Scientist: The target is Protein required for attachment to host cells, from Magnetospirillum: MRSSHTWVCVADGARARIYRCDGPQRDLEPVLGMGVPAMGPACTGRVAGQLDRAATERRFDHLVLVGPRAVLAELESTMTAHTRTMVVGELDRDLSRASPRELTAHLCELLPH

The starting antibody Fv, numbered sequentially along each chain, is: VH: DVQLKQSGPGLVQPSQSLSITCTVSGFSLTDYNVHWVRQSPGKGLEWLGVIYYNGSTKYNAAFISRLTISKDNSKSQVFFKMNSLQANDTGIYYCGREENAGILAYWGQGTSVTVSS VL: DIQMTQTTSSLSASLGDRVTISCRASQDIGDFLNWYQQKPDGTVKLLIYYASFLLSGVPSRFSGSGSGTDYSLTISNLEQEDIATYFCQQGDELPWTFGGGTKLEIK

Predicted structure:
Amino acid sequence: MRSSHTWVCVADGARARIYRCDGPQRDLEPVLGMGVPAMGPACTGRVAGQLDRAATERRFDHLVLVGPRAVLAELESTMTAHTRTMVVGELDRDLSRASPRELTAHLCELLPH
Amino acid sequence: DVQLKQSGPGLVQPSQSLSITCTVSGFSLTDYNVHWVRQSPGKGLEWLGVIYYNGSTKYNAAFISRLTISKDNSKSQVFFKMNSLQANDTGIYYCGREENAGILAYWGQGTSVTVSS
Amino acid sequence: DIQMTQTTSSLSASLGDRVTISCRASQDIGDFLNWYQQKPDGTVKLLIYYASFLLSGVPSRFSGSGSGTDYSLTISNLEQEDIATYFCQQGDELPWTFGGGTKLEIK
């Protein structure tokens, strides 16, 4: 049985960091070979496009979005409907400087179990 | 396979310009940021600047007055130009691809630059 | 700017030894710390990213640890090919900054 893959996108409009979550321990590992942290206000469209590509390639089953409300809204309005159905959680906080360990603590509050 | 190949070595006279071309393969410059880092005697490794996927740039404040980074996406080339070189600009200059924020997984082979009178 | 300090600039060890190279940041960098190997010919390769993740293809005798301001790279069972200079780098904010490097030699 294939385990589900969860990705976490942390964005603040100026940069994004993308992680994958390893199983029930929820260890966050940076995703390599992705597109880039963007600069400036236009970065959310680029990040949304990279997430759409990864969704089409079946690289994740579930997506958690972390960032200021306006950034999350722009990401969701820009991504495809297919990708949007994979969003299982949102955290309306600017955690762009948070370490993977700090993020794990916040994700435990967000995800059941 | 991901590769970054840099143009050959440079002997540069004081106050002249340095130009290096970083030719990339195995990825598109429209998808990744490329950074420049140098290594000099006594100062070690220094970050010089970046050209982002969208063509925007950012420079180390110490170099911003004399450094220009540009690219040609269709030729898969990144161009590094630094003016007014002095002896303390002697060192090895590298281009590198950023993977996720803050990580340089692939580096060019380096371009050795000597500034001598 | 965030300053990165590697207090040991040169280190000699024997084949098979376990060596540890330390790196300290001037402020908390949130585990956004990378380790690079520079071979004598100038070739630079990433070993460890985000403090403890081993890049695919890097031998498992390399490991990274630490958090906050204090980080280390450990090489177990030292081999001849490990002759190199090792640099830490913070990737938390621009300008990215590097440690001064630790040159490892086999005696």
């Amino acid at each position: 049985m294939r385990s589900s893959h969860t990705w976490v996108c942390v964005a603040d409009g100026a940069r994004a960091r993308i992680y994958r979550c390893d199983g029930p321990q929820r260890d966050l590992e940076p995703v390599l070979g992705m597109g880039v942290p963007a600069m400036g206000p236009a970065c959310t469209g680029r990040v949304a496009g990279q997430l759409d590509r990864a969704a089409t390639e079946r690289r994740f089953d579930h997506l958690v979005l972390v960032g200021p409300r306006a950034v999350l809204a722009e990401l969701e309005s820009t991504m495809t409907a297919h990708t949007r159905t994979m969003v299982v959680g949102e955290l309306d906080r600017d955690l762009s400087r948070a370490s993977p360990r700090e993020l794990t603590a916040h994700l435990c509050e967000l995800l059941p179990h | 396979d991901v590769q970054l190949k840099q143009s050959g070595p440079g002997l540069v006279q004081p106050s002249q310009s340095l130009s290096i071309t970083c030719t990339v393969s195995g990825f598109s410059l429209t998808d990744y940021n490329v950074h420049w880092v140098r290594q000099s005697p006594g100062k070690g490794l220094e970050w010089l600047g970046v050209i982002y996927y969208n063509g925007s740039t950012k420079y180390n404040a110490a170099f911003i007055s004399r450094l220009t980074i540009s690219k040609d996406n269709s030729k898969s080339q990144v161009f590094f130009k630094m003016n007014s070189l002095q002896a303390n600009d002697t060192g090895i200059y590298y281009c590198g691809r950023e993977e996720n924020a803050g990580i340089l997984a692939y580096w060019g082979q380096g371009t050795s630059v000597t500034v001598s009178s | 700017d965030i300053q990165m300090t590697q207090t040991t600039s040169s280190l000699s060890a024997s084949l098979g030894d376990r060596v540890t190279i330390s790196c300290r940041a001037s402020q908390d960098i949130g585990d956004f710390l990378n380790w690079y190997q520079q071979k004598p010919d100038g070739t630079v390769k990433l070993l460890i990213y985000y403090a403890s993740f081993l890049l695919s293809g890097v031998p498992s005798r390399f490991s990274g640890s630490g958090s906050g301001t204090d980080y280390s790279l450990t090489i177990s069972n030292l081999e001849q090919e490990d002759i190199a200079t090792y640099f830490c780098q913070q990737g938390d904010e621009l300008p990215w900054t590097f440690g001064g490097g630790t040159k490892l030699e086999i005696k």

Colleague: Every structure and outcome here comes from computation rather than measurement.

Scientist: Heavy Y53 rests against target R46, and light D31 touches target S99 and forms a salt bridge with R101. With heavy Y53R and light D31N, is the predicted complex more or less stable?

Colleague: Much less stable, with no reliable binding mode. Adding a positive charge and removing a negative one probably both suit these arginines poorly, though their effects can't be separated.

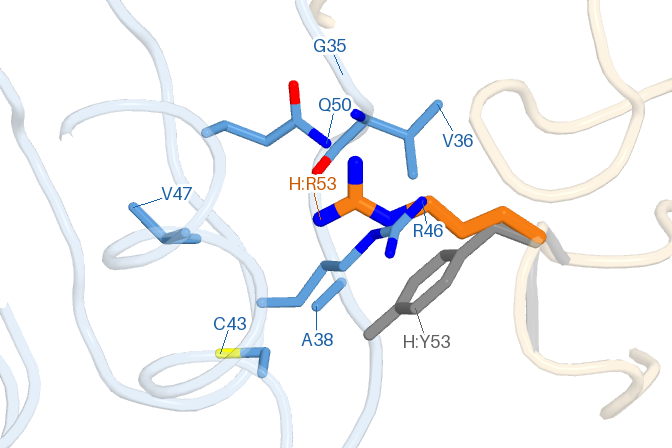
Heavy Y53R overlaid on the earlier pose near target R46 and Q50, with the old side chain gray, the new one orange and target residues blue. Each close-up shows one of several predicted models, with close polar atoms joined by dashes; the text counts only contacts that most of the models share.

Scientist: Heavy T30 and light D92 hydrogen-bond through their backbones to target R46 and R15, respectively, and heavy Y52 touches target M39. Does a candidate with heavy T30Y, heavy Y52L and light D92W hold on as well?

Colleague: No, it is predicted to hold less well. The tryptophan keeps its backbone bond and contacts target R15, S96 and R97, but the other two substitutions only graze their partners. Bonds to target R17 and R101 also disappear, which may outweigh the added packing.

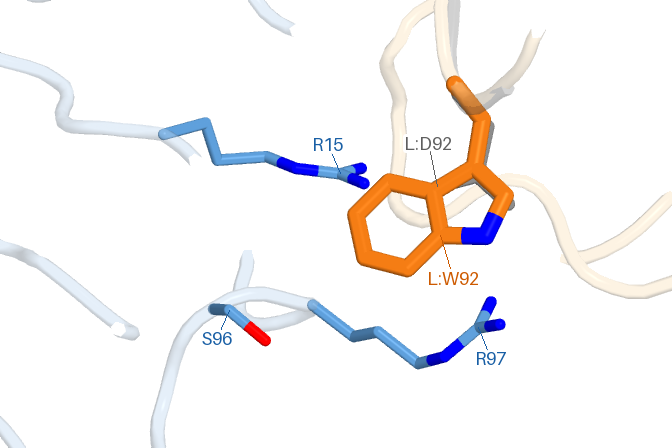
Light D92W near target R15, S96 and R97, with the old binder overlaid on the new pose.

Scientist: Heavy N100 hydrogen-bonds to the backbone of target I18 and V31. Suppose we introduce heavy N100I?

Colleague: Predicted binding weakens sharply, and no convincing pose emerges. Isoleucine's side chain cannot make hydrogen bonds, so an anchor is probably lost.

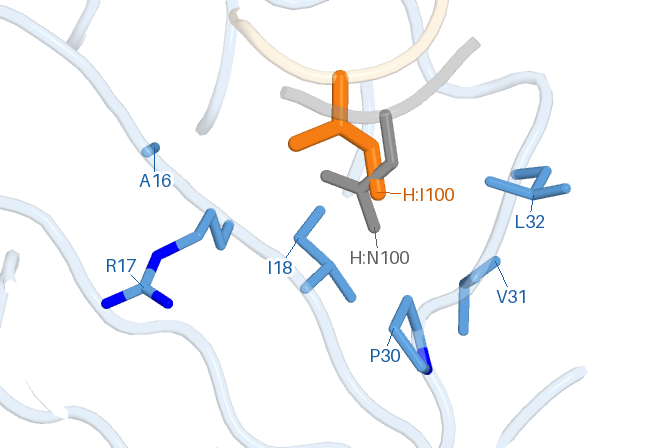
Heavy N100I near target I18 and V31.

Scientist: Light F32 lies against target R17, R97 and A98. Would light F32L make the complex more or less stable?

Colleague: About equally stable in the prediction, so we keep the starting design. Leucine retains only R17, while light Y50 gains contacts with target Y19 and P100 that may compensate.

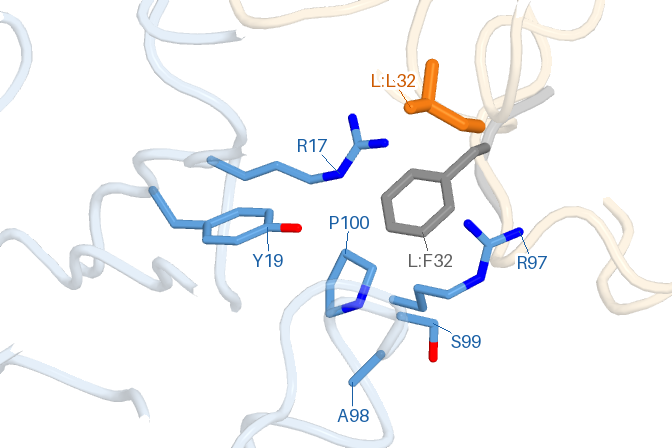
Light F32L near target R17, R97 and A98.

Scientist: Light Y49, in the framework, hydrogen-bonds to target E29 and touches P30 and L32. Does light Y49E hold on as well?

Colleague: No, far less well, with no dependable pose predicted. Glutamate likely repels target E29 and covers the nonpolar neighbors poorly.

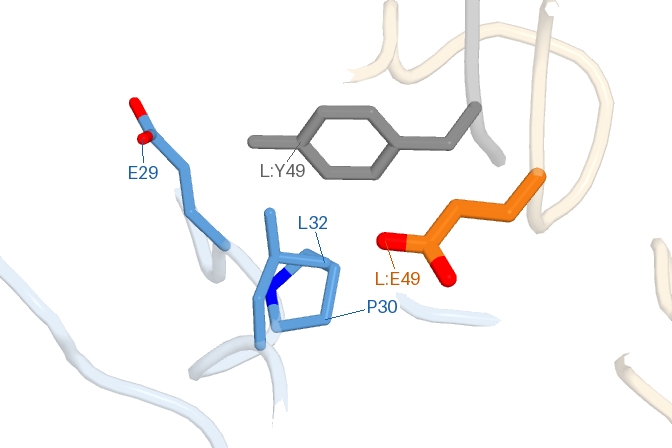
Light Y49E near target E29, P30 and L32.

Scientist: Heavy A101, in CDR-H3, touches target R17 and bonds to it through its backbone. What would heavy A101S do to binding?

Colleague: It would likely improve, and this becomes the working design. Serine makes the same contacts, so they don't explain the gain.

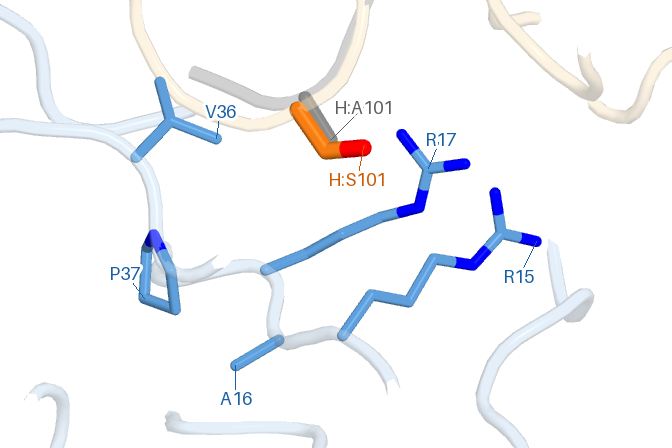
Heavy A101S near target R17.

Scientist: Light F53 covers target L28, E29 and P30. Is the complex more or less stable with light F53N?

Colleague: Less stable, as modelled. Asparagine reaches only P30, and light Y49 loses its bond to target E29, although heavy Y53 gains one to target A42. This strand seems to favor a broad nonpolar face.

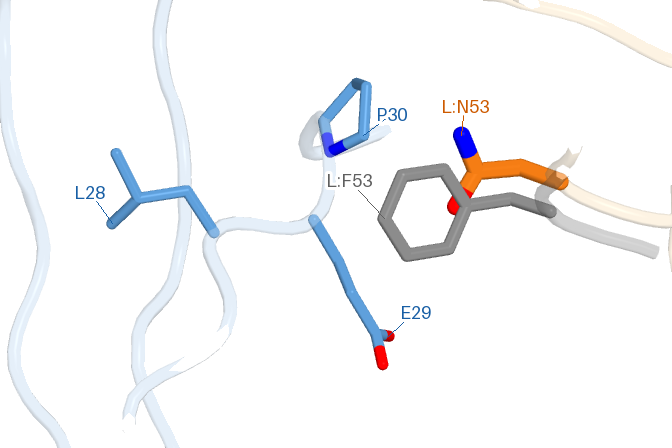
Light F53N near target L28, E29 and P30.

Scientist: Heavy I103 just brushes target L32. Does heavy I103V hold on as well?

Colleague: No, predicted binding is weaker. Valine loses steady contact, heavy E99 and N100 settle against target L32, and hydrogen bonds to target I18, E29 and R17 vanish. Isoleucine's extra carbon may help position its neighbors.

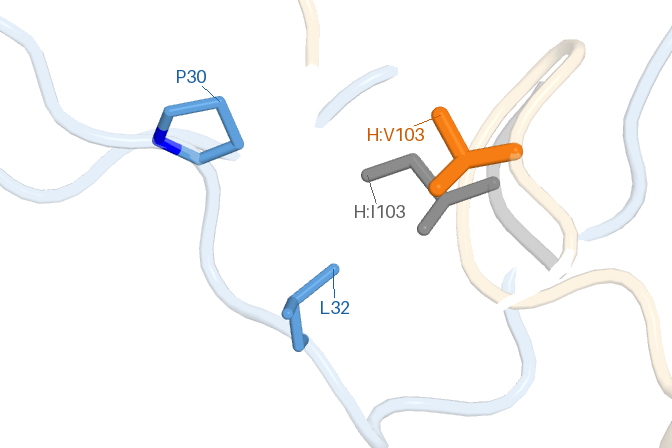
Heavy I103V near target P30 and L32.

Scientist: Heavy S101 has that contact and backbone bond with target R17. Suppose it becomes asparagine, heavy S101N?

Colleague: Binding would probably weaken. The bond goes, leaving glancing contacts with target R15, A16, R17 and V36. The spot may have room only for a small side chain.

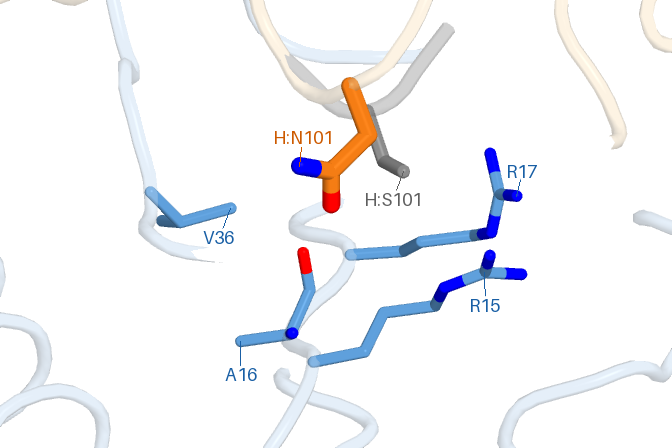
Heavy S101N near target R15, A16, R17 and V36.

Scientist: Heavy Y32 lies along target G33 to G35, bonding to the G33 backbone, while heavy Y52 skims target A38 and M39. Do heavy Y32P and Y52W make the complex more or less stable?

Colleague: More stable by prediction, so both enter the working design. Proline only grazes target G35, but tryptophan bonds to the M39 backbone and touches G40. Heavy Y53 gains bonds to the backbone of target P41 and A42, and light L94 reaches target M39. A better grip on this loop may offset the lost tyrosine, though neither substitution is tested alone.

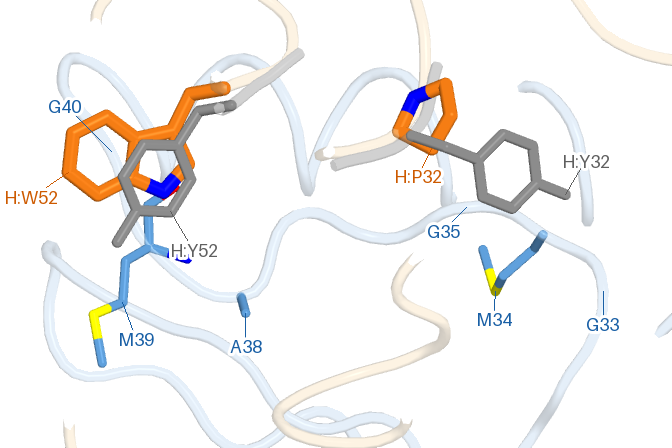
Heavy Y52W and Y32P near target G33 to G35 and A38 to G40.

Scientist: Heavy D31 forms salt bridges with target R46 and R53, heavy S101 holds target R17, and heavy G102 has no lasting contact. Does a candidate with heavy D31H, S101R and G102E hold on as well?

Colleague: No, the prediction is far worse and gives no trustworthy pose. Lost salt bridges, an arginine beside target R17 and a less flexible loop could each contribute.

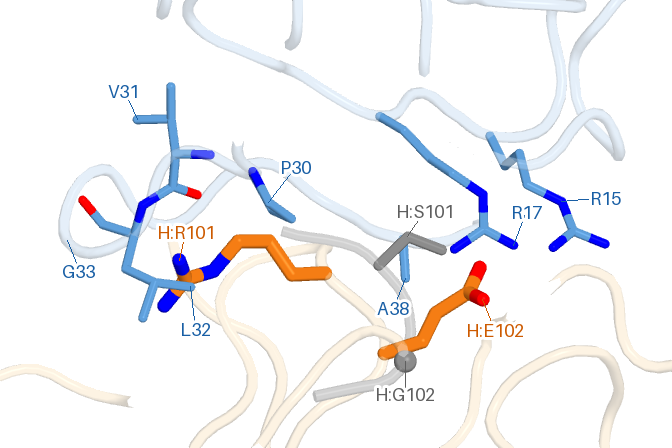
Heavy S101R and G102E overlaid on the earlier pose near target R15, R17 and P30 to G33.

Scientist: Light G30 lightly touches target S99 and P100. What would light G30A do to binding?

Colleague: It would likely improve, and the working design takes it. Alanine only brushes target R97 to S99, and light F32 loses target A98, so contacts offer little explanation. Perhaps alanine steadies CDR-L1.

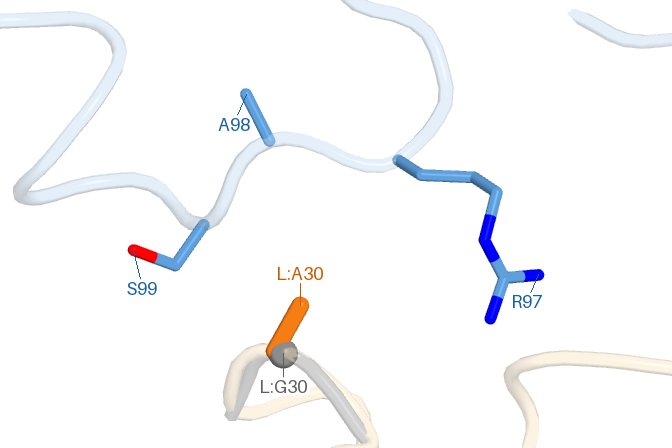
Light G30A near target R97, A98 and S99.

Scientist: Heavy P32 grazes target G35. Heavy Y53 touches target P37 and R46 and bonds to the P41 and A42 backbone, while light W96 has no steady contact. Is the complex more or less stable with heavy P32Y, heavy Y53D and light W96Y?

Colleague: More stable in the model, and all three join the working design. The restored tyrosine covers target G33 to G35 and bonds to the G33 and M34 backbone. Aspartate forms a salt bridge with target R46, which heavy T30 and D31 stop bonding to. Heavy D31 gains a bond to target Q50, heavy N33 bonds to target V36, and heavy N54 touches R46. Light Y96 still lacks steady contact. The charge pairing plausibly helps, but the credit can't be divided.

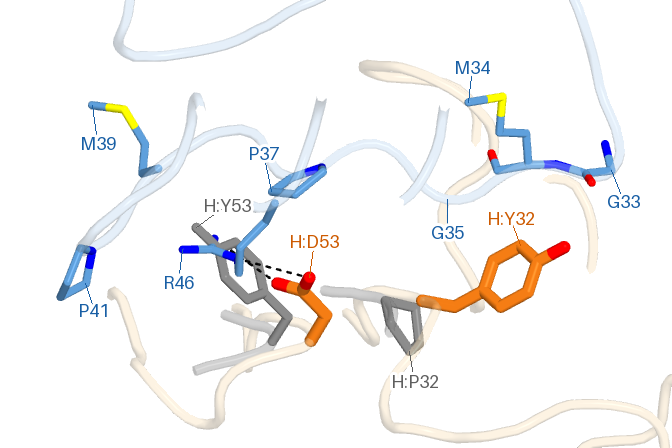
Heavy Y53D and P32Y near target R46 and G33 to G35.

Scientist: Light F32 now rests against target R17 and R97. Does light F32I hold on as well?

Colleague: Yes, about as well by prediction, so the working design stands. Isoleucine keeps only R17, heavy S101 and light Y50 lose their bonds to that residue, and heavy W52 gains contact with target R46. As with leucine, the ring seems dispensable.

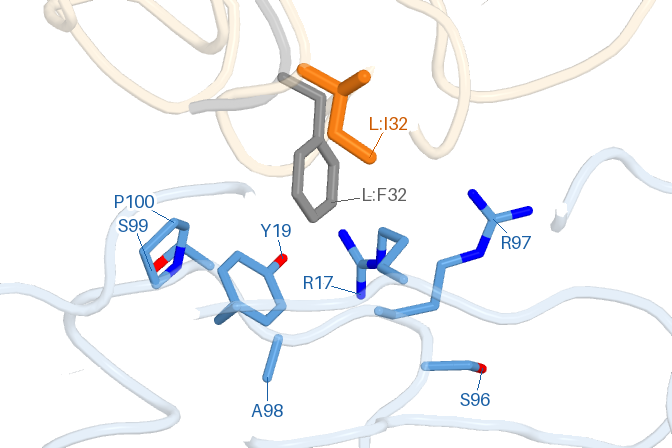
Light F32I near target R17 and R97.

Scientist: Heavy Y32 bonds to the target backbone at G33 and M34, heavy N33 at V36, and heavy N100 at I18, V31 and M34. Suppose we introduce heavy Y32W, N33W and N100L?

Colleague: Predicted binding falls steeply. The tryptophans lie along target G33 to P37 and leucine meets target P30 and L32, but all those hydrogen bonds go, as does heavy S101's hold on target R17. Nonpolar bulk seems a poor replacement for bonds to exposed backbone.

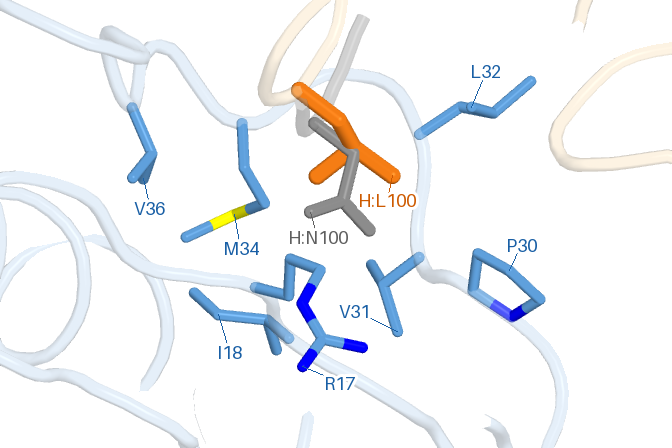
Heavy N100L near target I18, P30, V31, L32 and M34.

Scientist: Light A30 sits against target S99. Would light A30N make the complex more or less stable?

Colleague: About equally stable as computed, and alanine stays. Asparagine touches target R97 and bonds to its backbone, apparently trading one contact for another.

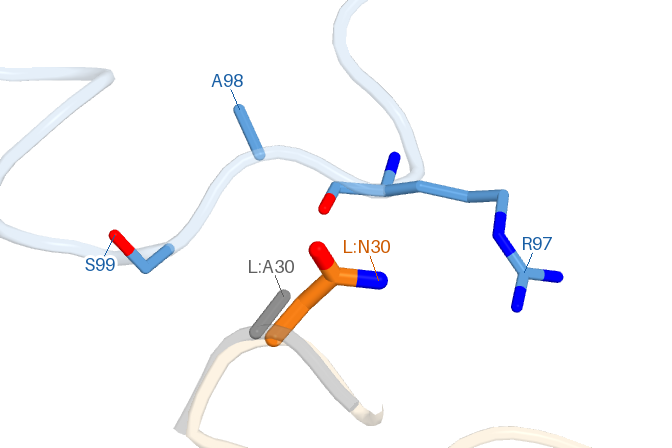
Light A30N near target R97, A98 and S99.

Scientist: Heavy N100 bonds to target I18, V31 and M34, while light E93 skims target R15 and R97. Does a candidate with heavy N100Y and light E93G hold on as well?

Colleague: No, it is predicted to hold far less well. Tyrosine leans against target R17 and V36 without asparagine's bonds, glycine just brushes target M39, and contacts with target Q50 and R46 are lost elsewhere. Given heavy N100I, I suspect the missing asparagine, though losing an acid near arginines may also matter.

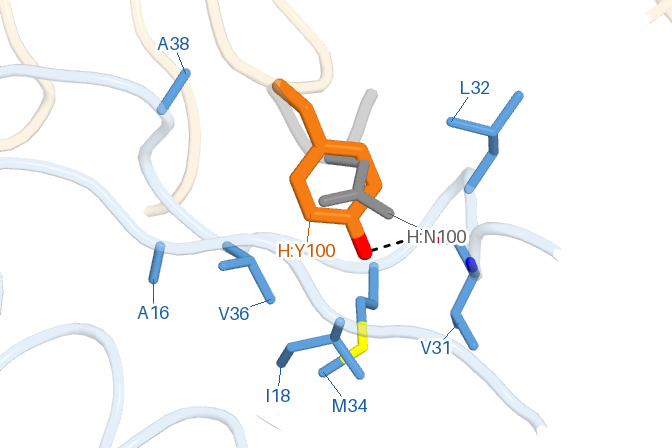
Heavy N100Y near target I18, V31, M34 and V36.

Scientist: Which design is best overall?

Colleague: The one with heavy Y52W, Y53D and A101S and light G30A and W96Y. Its interface is confidently modelled, and it is predicted to bind far better than the start: VH: DVQLKQSGPGLVQPSQSLSITCTVSGFSLTDYNVHWVRQSPGKGLEWLGVIWDNGSTKYNAAFISRLTISKDNSKSQVFFKMNSLQANDTGIYYCGREENSGILAYWGQGTSVTVSS VL: DIQMTQTTSSLSASLGDRVTISCRASQDIADFLNWYQQKPDGTVKLLIYYASFLLSGVPSRFSGSGSGTDYSLTISNLEQEDIATYFCQQGDELPYTFGGGTKLEIK

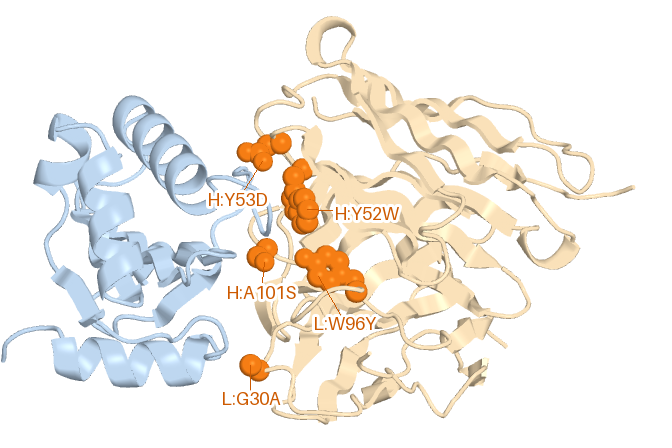
The final complex, with the target pale blue, the binder pale orange and side chains that differ from the start as orange spheres.

Scientist: So what does this target want from a binder?

Colleague: The predictions favor hydrogen bonds to its exposed backbone, above all from asparagine at heavy 100, supported by heavy Y32, N33 and E99. They favor acids facing its arginines: heavy D31 at target R53, heavy D53 at R46, light D31 at R101, and light D92 at R15, R17 and R97. Aromatic light Y49, Y50 and F53 suit the surface around target P30, and heavy W52 suits target M39, though support for several of these choices comes only from contacts or combined substitutions.

They also favor a small serine at heavy 101 and isoleucine over valine at heavy 103. Light 30 accepts alanine or asparagine, and light 32 accepts phenylalanine, leucine or isoleucine. They argue against positive charge near the target's arginines, an acid beside target E29, and trading backbone hydrogen bonds for nonpolar bulk.